# Side-chain preferences of a minibinder for a DUF4926 domain-containing protein

The target was a DUF4926 domain-containing protein from Micrococcales, or possibly one domain of it: MAAIIGVMPEHRWSPPIHPDPPEDQPLGIDAPPAPDRVSGYPAVWVQVEFTRSGPQTCPGFVEQADGDVVYVQLVHMGFVHHVWVPMDRLKKRSLRPQGRR

The starting design was a helical minibinder of 93 residues: SLVELIVRDARNLVAYLRQHFAEAGRREISRRYREFKRAVRRARSKREMRRLLRAFFDLLLDRIDREPVDEERRPYLKETARAFIDFIERAIQ

This is the structural model for those sequences.
């Protein structure tokens, strides 16, 4: 359902991650024309508007970028989302110390 | 209900992890999820639910360590799983 909205030439359609996607969805921007993978999955705090809960700051990871636009994976209320956002909505996030499970 | 929230959120995590695992890993974590679901539905206290959740999370982390994925992806999967578990644990609290 939500995955259909994100179908682009460089991003093949993929099925929804979750069996019952939430009504509360992140509001992103359109996919850019020439994204590249970002190695290392940089950890970030993502500021993003949700359709029901409004502005949220979520833990996430960067997966792709094209200039000042980035594709992030984020977790919100027990769901994973993938969304394109402007880079100025990100802040660096520190992960837990190494060796901790 | 609290039980059904735990069951739903754990299912969402497993569905996410299945997208990254090979078939053997998918079968293992799906089996472990079904066992977890049955156990948490029979739990009689929040303490028992927390114990079951922690045991399930340990199994997932152990499987992620053994899954044939790129090394840069391992911490990414672990931290995503931890975000789910942290949320569920807060709901139990």
């Amino acid at each position: 359902m939500a995955a259909i909205i994100g179908v682009m030439p460089e991003h093949r359609w993929s099925p929804p991650i979750h069996p019952d996607p939430p009504e509360d969805q992140p509001l992103g921007i359109d996919a850019p024309p020439a994204p590249d993978r970002v190695s290392g999955y940089p950890a970030v705090w993502v500021q993003v508007e949700f359709t029901r809960s409004g502005p949220q700051t979520c833990p996430g990871f960067v997966e792709q970028a094209d200039g000042d636009v980035v594709y992030v994976q984020l977790v919100h209320m027990g769901f994973v989302h993938h969304v394109w956002v402007p880079m100025d909505r990100l802040k660096k996030r520190s992960l837990r110390p190494q060796g901790r499970r | 209900s609290l039980v059904e929230l735990i069951v739903r959120d754990a299912r969402n995590l497993v569905a996410y992890l299945r997208q990254h695992f090979a078939e053997a890993g998918r079968r293992e974590i799906s089996r472990r999820y079904r066992e977890f679901k049955r156990a948490v539905r029979r739990a009689r206290s929040k303490r028992e639910m927390r114990r079951l959740l922690r045991a399930f999370f340990d199994l997932l982390l152990d499987r992620i360590d053994r899954e044939p994925v790129d090394e840069e992806r391992r911490p990414y999967l672990k931290e995503t799983a931890r975000a789910f578990i942290d949320f569920i644990e807060r709901a139990i609290q």

The site on the target centred on a face of β-strands bearing Phe61, Glu63, Gln73, Val75, Phe79 and Val80. Around it lay a loop from Ile17 to Asp20, another carrying Tyr41, a turn at Met77 and Gly78, and an arginine-rich tail ending at Arg101. Binder helix 4 lay across the strands, helix 1 ran beside the first loop, and helix 3 approached the tail.

All structures and changes in binding described here were predicted by computation, and none was measured. Each design introduced one or two swaps into the baseline, the best binder up to that point, and was compared with it.

## Helix 1 and the strand face

The first design changed arginine 11 to leucine in helix 1, and predicted affinity fell. The arginine had rested against target Pro19 and formed a salt bridge with Asp20, whereas leucine met only target Pro16. The binder also lost its contacts with target Ile17 and a salt bridge to Arg37. The charge pair with Asp20 may have helped hold helix 1 along the loop.

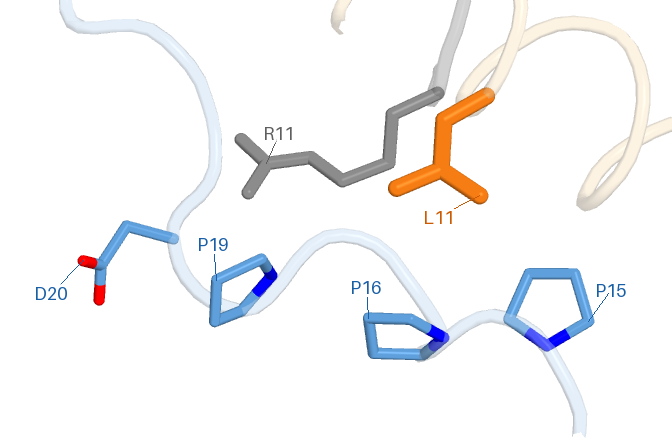
Arginine 11 to leucine, with the old side chain in gray, the new one in orange, and target Pro16, Pro19 and Asp20 in blue. Here and below, any dashes link polar atoms that lie close in one sampled model; the discussion ignores those that don't recur across predictions.

Swapping tyrosine 76 to valine in helix 4 raised predicted affinity greatly. Valine kept the packing against target Tyr41 and Phe61 but gave up the tyrosine's hydrogen bonds to Glu63 and Gln73. A compact, nonpolar side chain apparently fitted well enough to outweigh those bonds. Target Arg37 and Arg96 also ceased to lie near binder arginines, although Arg37 lost a salt bridge. This design became the baseline.

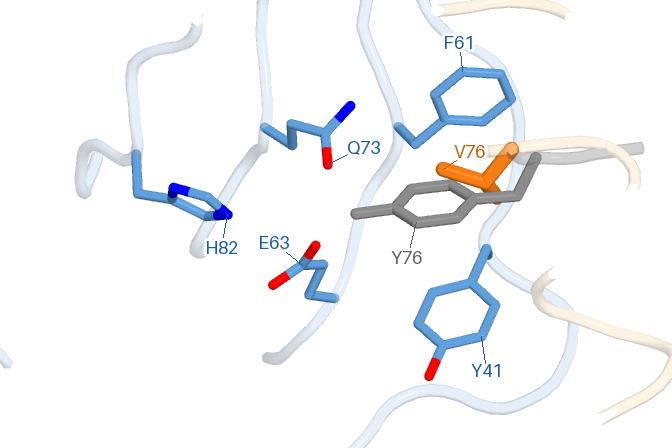
Tyrosine 76 to valine, beside target Tyr41, Phe61, Glu63 and Gln73.

A design combining asparagine 12 to leucine with valine 76 to leucine was predicted to bind far more weakly. Binder Leu12 still touched target Phe79 but lost the asparagine's contact with His18 and its hydrogen bond to the Gly78 backbone. Binder Leu76 kept the valine's partners, yet the whole binder shifted and left target Ile17. Leucine's side chain cannot hydrogen-bond, which may have contributed, but the two swaps could not be separated here.

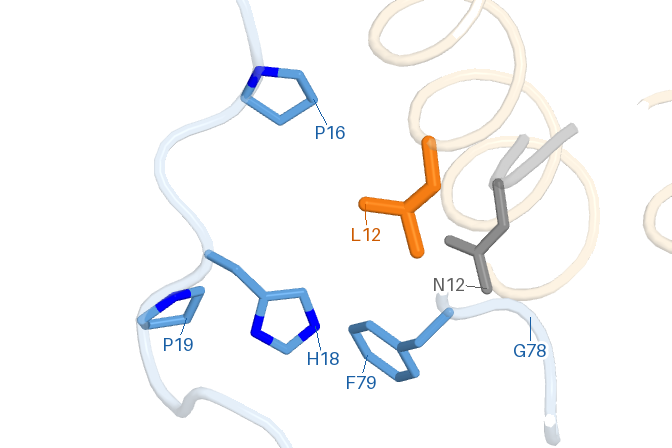
Asparagine 12 to leucine, with target His18, Gly78 and Phe79.

Predicted affinity fell on changing valine 76 to phenylalanine. The ring retained target Tyr41 and Phe61 and reached Gln73, as tyrosine had. Since phenylalanine lacks the hydroxyl group, bulk seemed the likelier drawback of both aromatic residues.

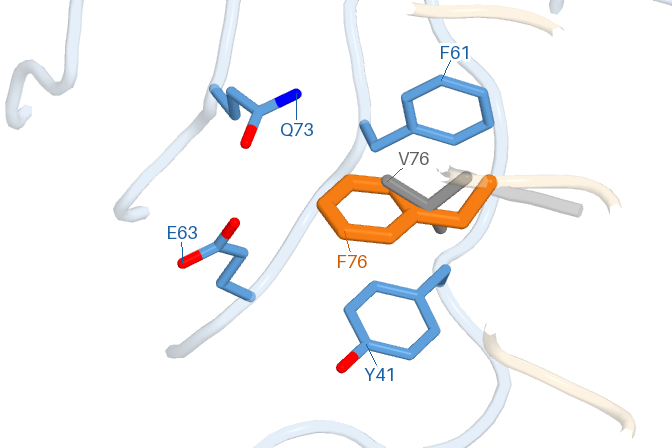
Valine 76 to phenylalanine, among target Tyr41, Phe61 and Gln73.

Changing arginine 73 to methionine in helix 4 left predicted affinity about level, and the baseline stood. Methionine lay against target Tyr41 as arginine had, but without the hydrogen bond, suggesting that the bond added little beyond the packing of a long side chain.

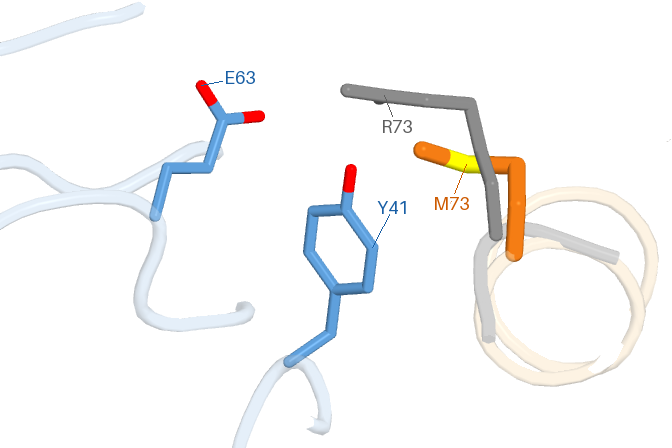
Arginine 73 to methionine, near target Tyr41 and Glu63.

Together, aspartate 58 to serine in helix 3 and threonine 80 to glycine in helix 4 were expected to hurt binding severely. Serine gained a hydrogen bond to target Arg101, which the aspartate had only grazed. Glycine lost the threonine's hydrogen bond to target Gln73, and binder Phe84 parted from target Gly78. Glycine also leaves a gap and tends to destabilize helices, making it the more plausible cause, though it was not tested alone.

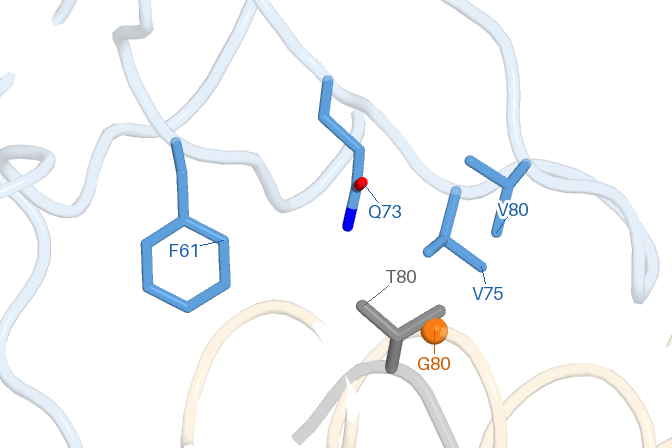
Threonine 80 to glycine, opposite target Gln73, Val75 and Val80.

## Helix 4 between the strands and the tail

With isoleucine 85 to glutamate, the binder was predicted to bind more tightly. Isoleucine had made no consistent contact, whereas glutamate formed a salt bridge with target Arg101. Binder Asp58 paired with that arginine too, although binder Arg54 now brought a positive charge close to it. The added acid probably complemented the basic tail, and Glu85 joined Val76 in the baseline.

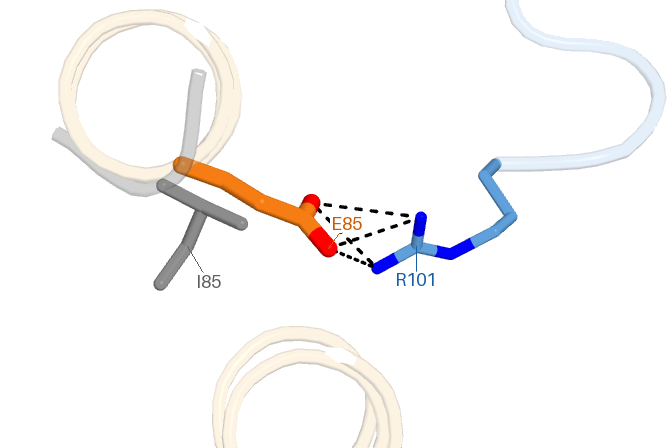
Isoleucine 85 to glutamate, with target Arg101.

Made alone, the swap of valine 76 to leucine lowered predicted affinity. Leucine extended beyond target Tyr41 and Phe61 to Gln73, and a salt bridge between binder Arg73 and target Glu63 disappeared. Along with the aromatic variants, this suggested that even a modestly larger side chain crowded the position.

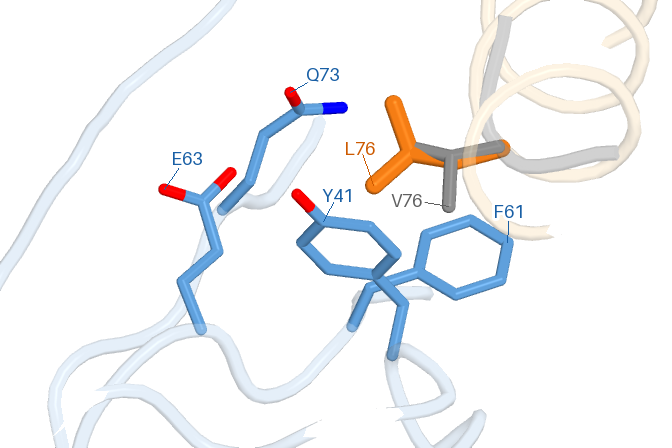
Valine 76 to leucine, beside target Tyr41, Phe61, Glu63 and Gln73.

The next design paired aspartate 9 to proline in helix 1 with alanine 83 to leucine in helix 4, and predicted affinity rose. Proline only brushed target Gly78, where the aspartate had packed, while leucine added target Pro59 to the existing Val75 contact. Binder Glu79 gained a salt bridge to target Arg93, and binder Arg8 left target Phe79. Wider nonpolar coverage or removal of an acid beside the turn could have been responsible, and both swaps were carried forward.

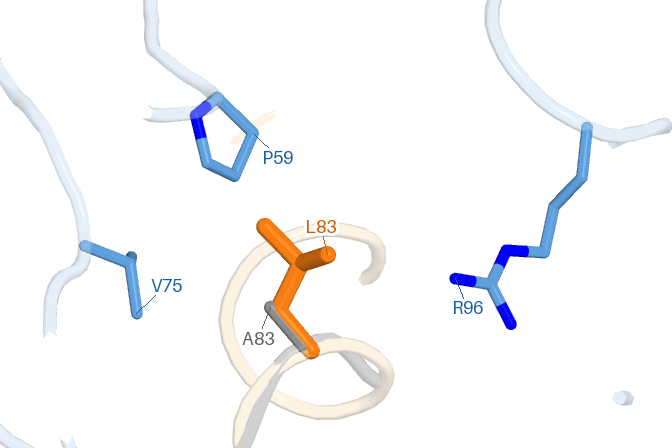
Alanine 83 to leucine, with target Pro59, Val75 and Arg96.

Shortening leucine 83 to valine made no appreciable difference to predicted binding. Valine still reached target Pro59 and Val75, so either side chain seemed adequate for this nonpolar patch. Leucine stayed in the baseline.

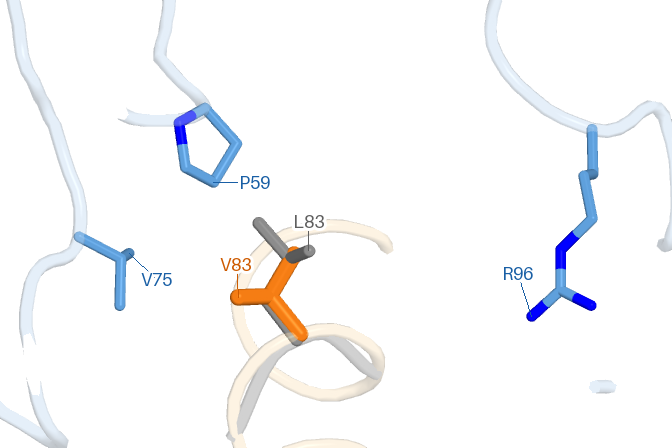
Leucine 83 to valine, near target Pro59 and Val75.

The swap of arginine 82 to serine was expected neither to help nor to hurt, and was not kept. The arginine had lain against target Arg96 and Arg101 and hydrogen-bonded to the backbone of Gly99 and Arg101, whereas serine scarcely reached Arg96. Relief of charge repulsion, along with new hydrogen bonding from binder Arg54 to target Arg101, may have offset the losses.

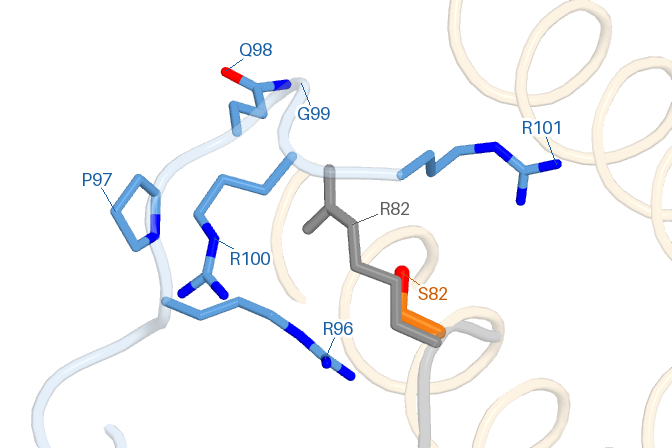
Arginine 82 to serine, alongside the target tail from Arg96 to Arg101.

## The central strands and their flanks

When asparagine 12 to histidine was combined with leucine 83 to tyrosine, predicted affinity held steady and the baseline remained. Histidine preserved the hydrogen bond to target Gly78 and added one to Asp20, though the backbone bond to His18 was lost. Tyrosine kept target Val75 but traded Pro59 for hydrogen bonds to the backbone of Met77 and Gly78. Contacts with target Arg96 also dropped away, so gains and losses may have balanced.

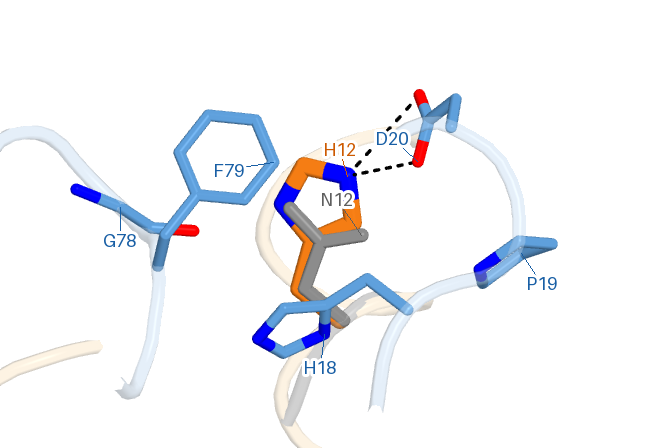
Asparagine 12 to histidine, with target His18, Asp20, Gly78 and Phe79.

Changing threonine 80 to arginine caused a steep fall in predicted affinity. Arginine still hydrogen-bonded to target Gln73 and added packing against Phe61, Val75 and Val80. However, binder Asn12 lost its backbone bond to target His18, and binder Arg73 its salt bridge to target Glu63. The extra contacts probably reflected a long, charged side chain forced into a small, largely nonpolar space.

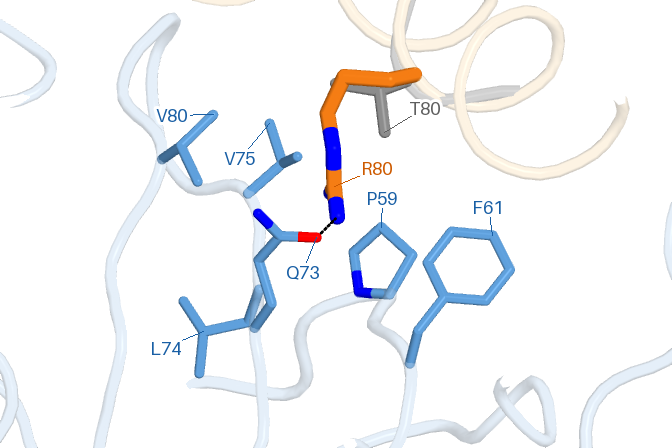
Threonine 80 to arginine, among target Phe61, Gln73, Val75 and Val80.

A design changing lysine 78 to tyrosine in helix 4 was predicted to bind about as tightly as the baseline, which it did not replace. Lysine had hardly met the tail, but tyrosine lay against target Gln98 and hydrogen-bonded to the Gly99 backbone. Binder Arg54 and Asp58 switched from target Arg101 to Arg100, suggesting a pliable tail that could change partners without net gain.

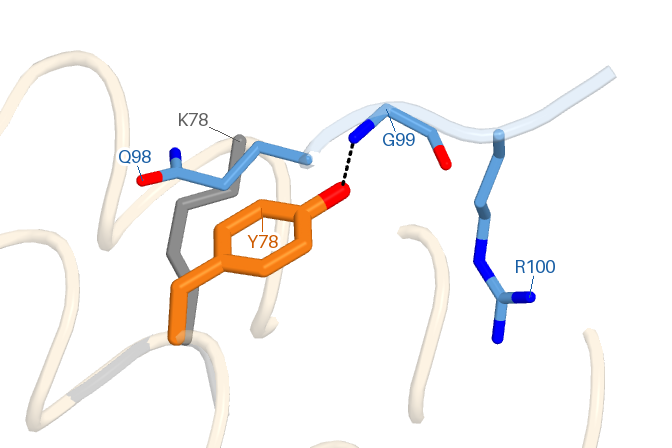
Lysine 78 to tyrosine, beside target Gln98, Gly99 and Arg100.

## The target's Gly78 turn and Tyr41 loop

Swapping phenylalanine 84 to arginine in helix 4 was expected to weaken binding greatly. The ring had nestled among target Val75, Gly78, Phe79 and Val80, whereas arginine contacted only Gly78, hydrogen-bonding to its backbone. Binder Asn12 also lost its hydrogen bonds to target His18 and Gly78. A charged group was presumably poorly suited to this hydrophobic patch.

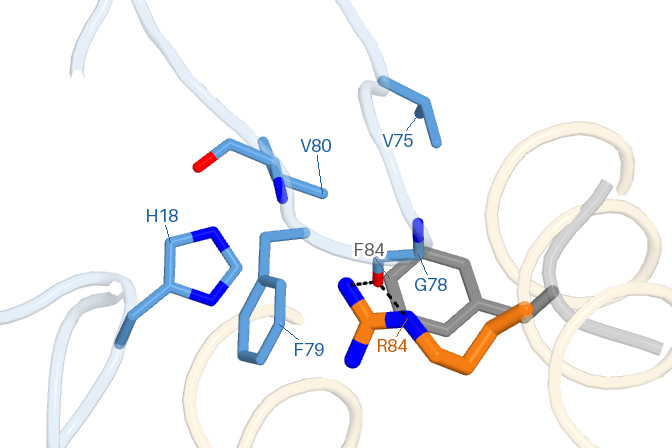
Phenylalanine 84 to arginine, with target Val75, Gly78, Phe79 and Val80.

On its own, asparagine 12 to histidine left predicted affinity essentially unchanged and was not adopted. Histidine reproduced the asparagine's contacts with target His18, Gly78 and Phe79 and added a hydrogen bond to Asp20. Either polar residue seemed to serve, and the extra bond perhaps only replaced one to water.

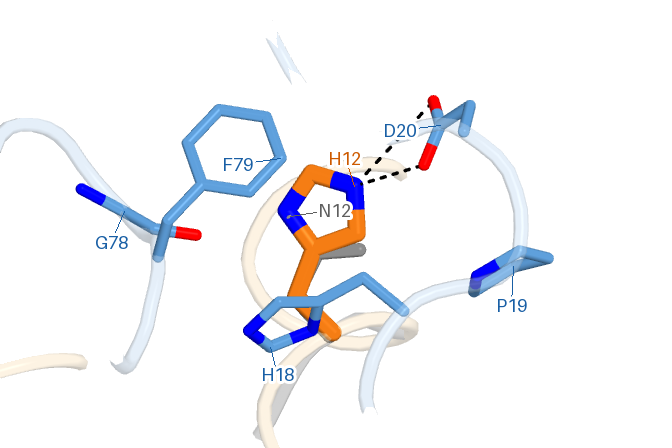
Asparagine 12 to histidine, near target His18, Pro19, Asp20 and Gly78.

Proline 9 to tyrosine, together with phenylalanine 87 to arginine, had a neutral predicted effect, and neither swap was kept. Tyrosine covered target Met77, Gly78 and Phe79 and hydrogen-bonded to the Met77 backbone, while binder Arg8 gained contacts with target Asp20 and Phe79. The new arginine in helix 4 kept target Met77 but lost Gly78. The swaps may have cancelled, or each may have mattered little.

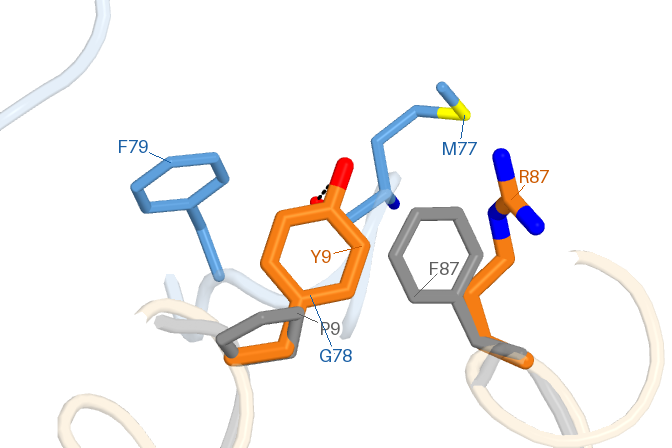
Proline 9 to tyrosine and phenylalanine 87 to arginine, around target Met77, Gly78 and Phe79.

Trimming glutamate 72 to aspartate in helix 4 scarcely moved predicted affinity, so glutamate was retained. The shorter acid stayed against target Tyr41 but lost both packing and a backbone hydrogen bond at Gly40. Those peripheral contacts appeared dispensable.

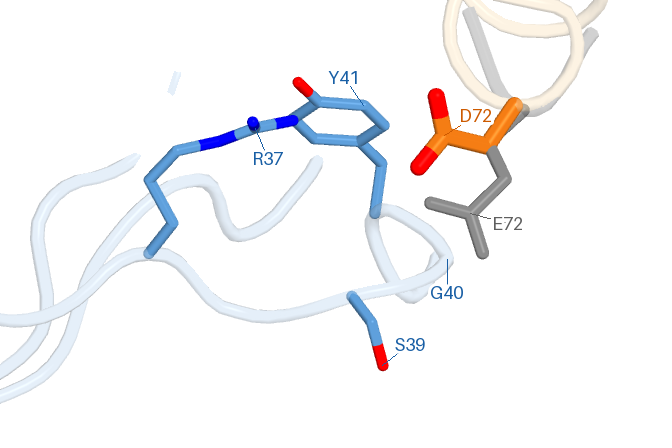
Glutamate 72 to aspartate, beside target Arg37, Gly40 and Tyr41.

After the swap of phenylalanine 84 to isoleucine, predicted affinity was about the same, and the baseline held. Of the ring's target partners only Gly78 remained, and binder Asn12 lost its hydrogen bonds, while binder Arg8 gained contacts with target Asp20, Pro21 and Phe79. The losses resembled those with arginine at position 84, so they did not explain the different outcomes. Keeping the position nonpolar may have mattered more than any particular contact.

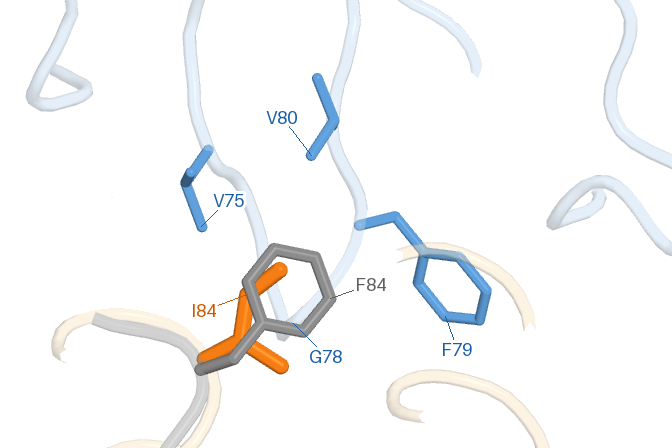
Phenylalanine 84 to isoleucine, with target Val75, Gly78, Phe79 and Val80.

## The interface as a whole

The best design carried tyrosine 76 to valine, isoleucine 85 to glutamate, aspartate 9 to proline and alanine 83 to leucine, and was predicted to bind far more tightly than the start.

Its sequence was: SLVELIVRPARNLVAYLRQHFAEAGRREISRRYREFKRAVRRARSKREMRRLLRAFFDLLLDRIDREPVDEERRPVLKETARLFEDFIERAIQ

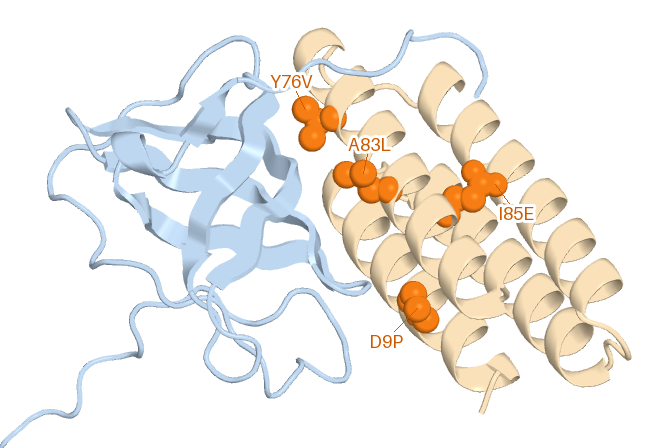
The final complex, with the target in pale blue, the binder in pale orange, and side chains that differ from the start as orange spheres.

The predictions favored a close fit between helix 4 and the strands. On the binder, this meant compact valine at 76 against target Tyr41 and Phe61, small, polar threonine at 80 bonded to target Gln73, and a hydrophobic residue such as phenylalanine or isoleucine at 84. Leucine and valine served equally at 83, although the gain over alanine was seen only together with proline at 9.

Around that core, the predictions favored polar partners for the loops: binder Arg11 for target Asp20, asparagine or histidine at 12 for the target's Gly78 backbone, and binder Glu85 for target Arg101. The swaps tried at binder positions 72, 73, 78 and 82 made little difference, even when they added or removed hydrogen bonds. The changes expected to hurt were extra bulk at 76, arginine at 80 or 84, and loss of the salt bridge at 11. Glycine at 80 and leucine at 12 also looked best avoided, though each was seen only alongside another swap.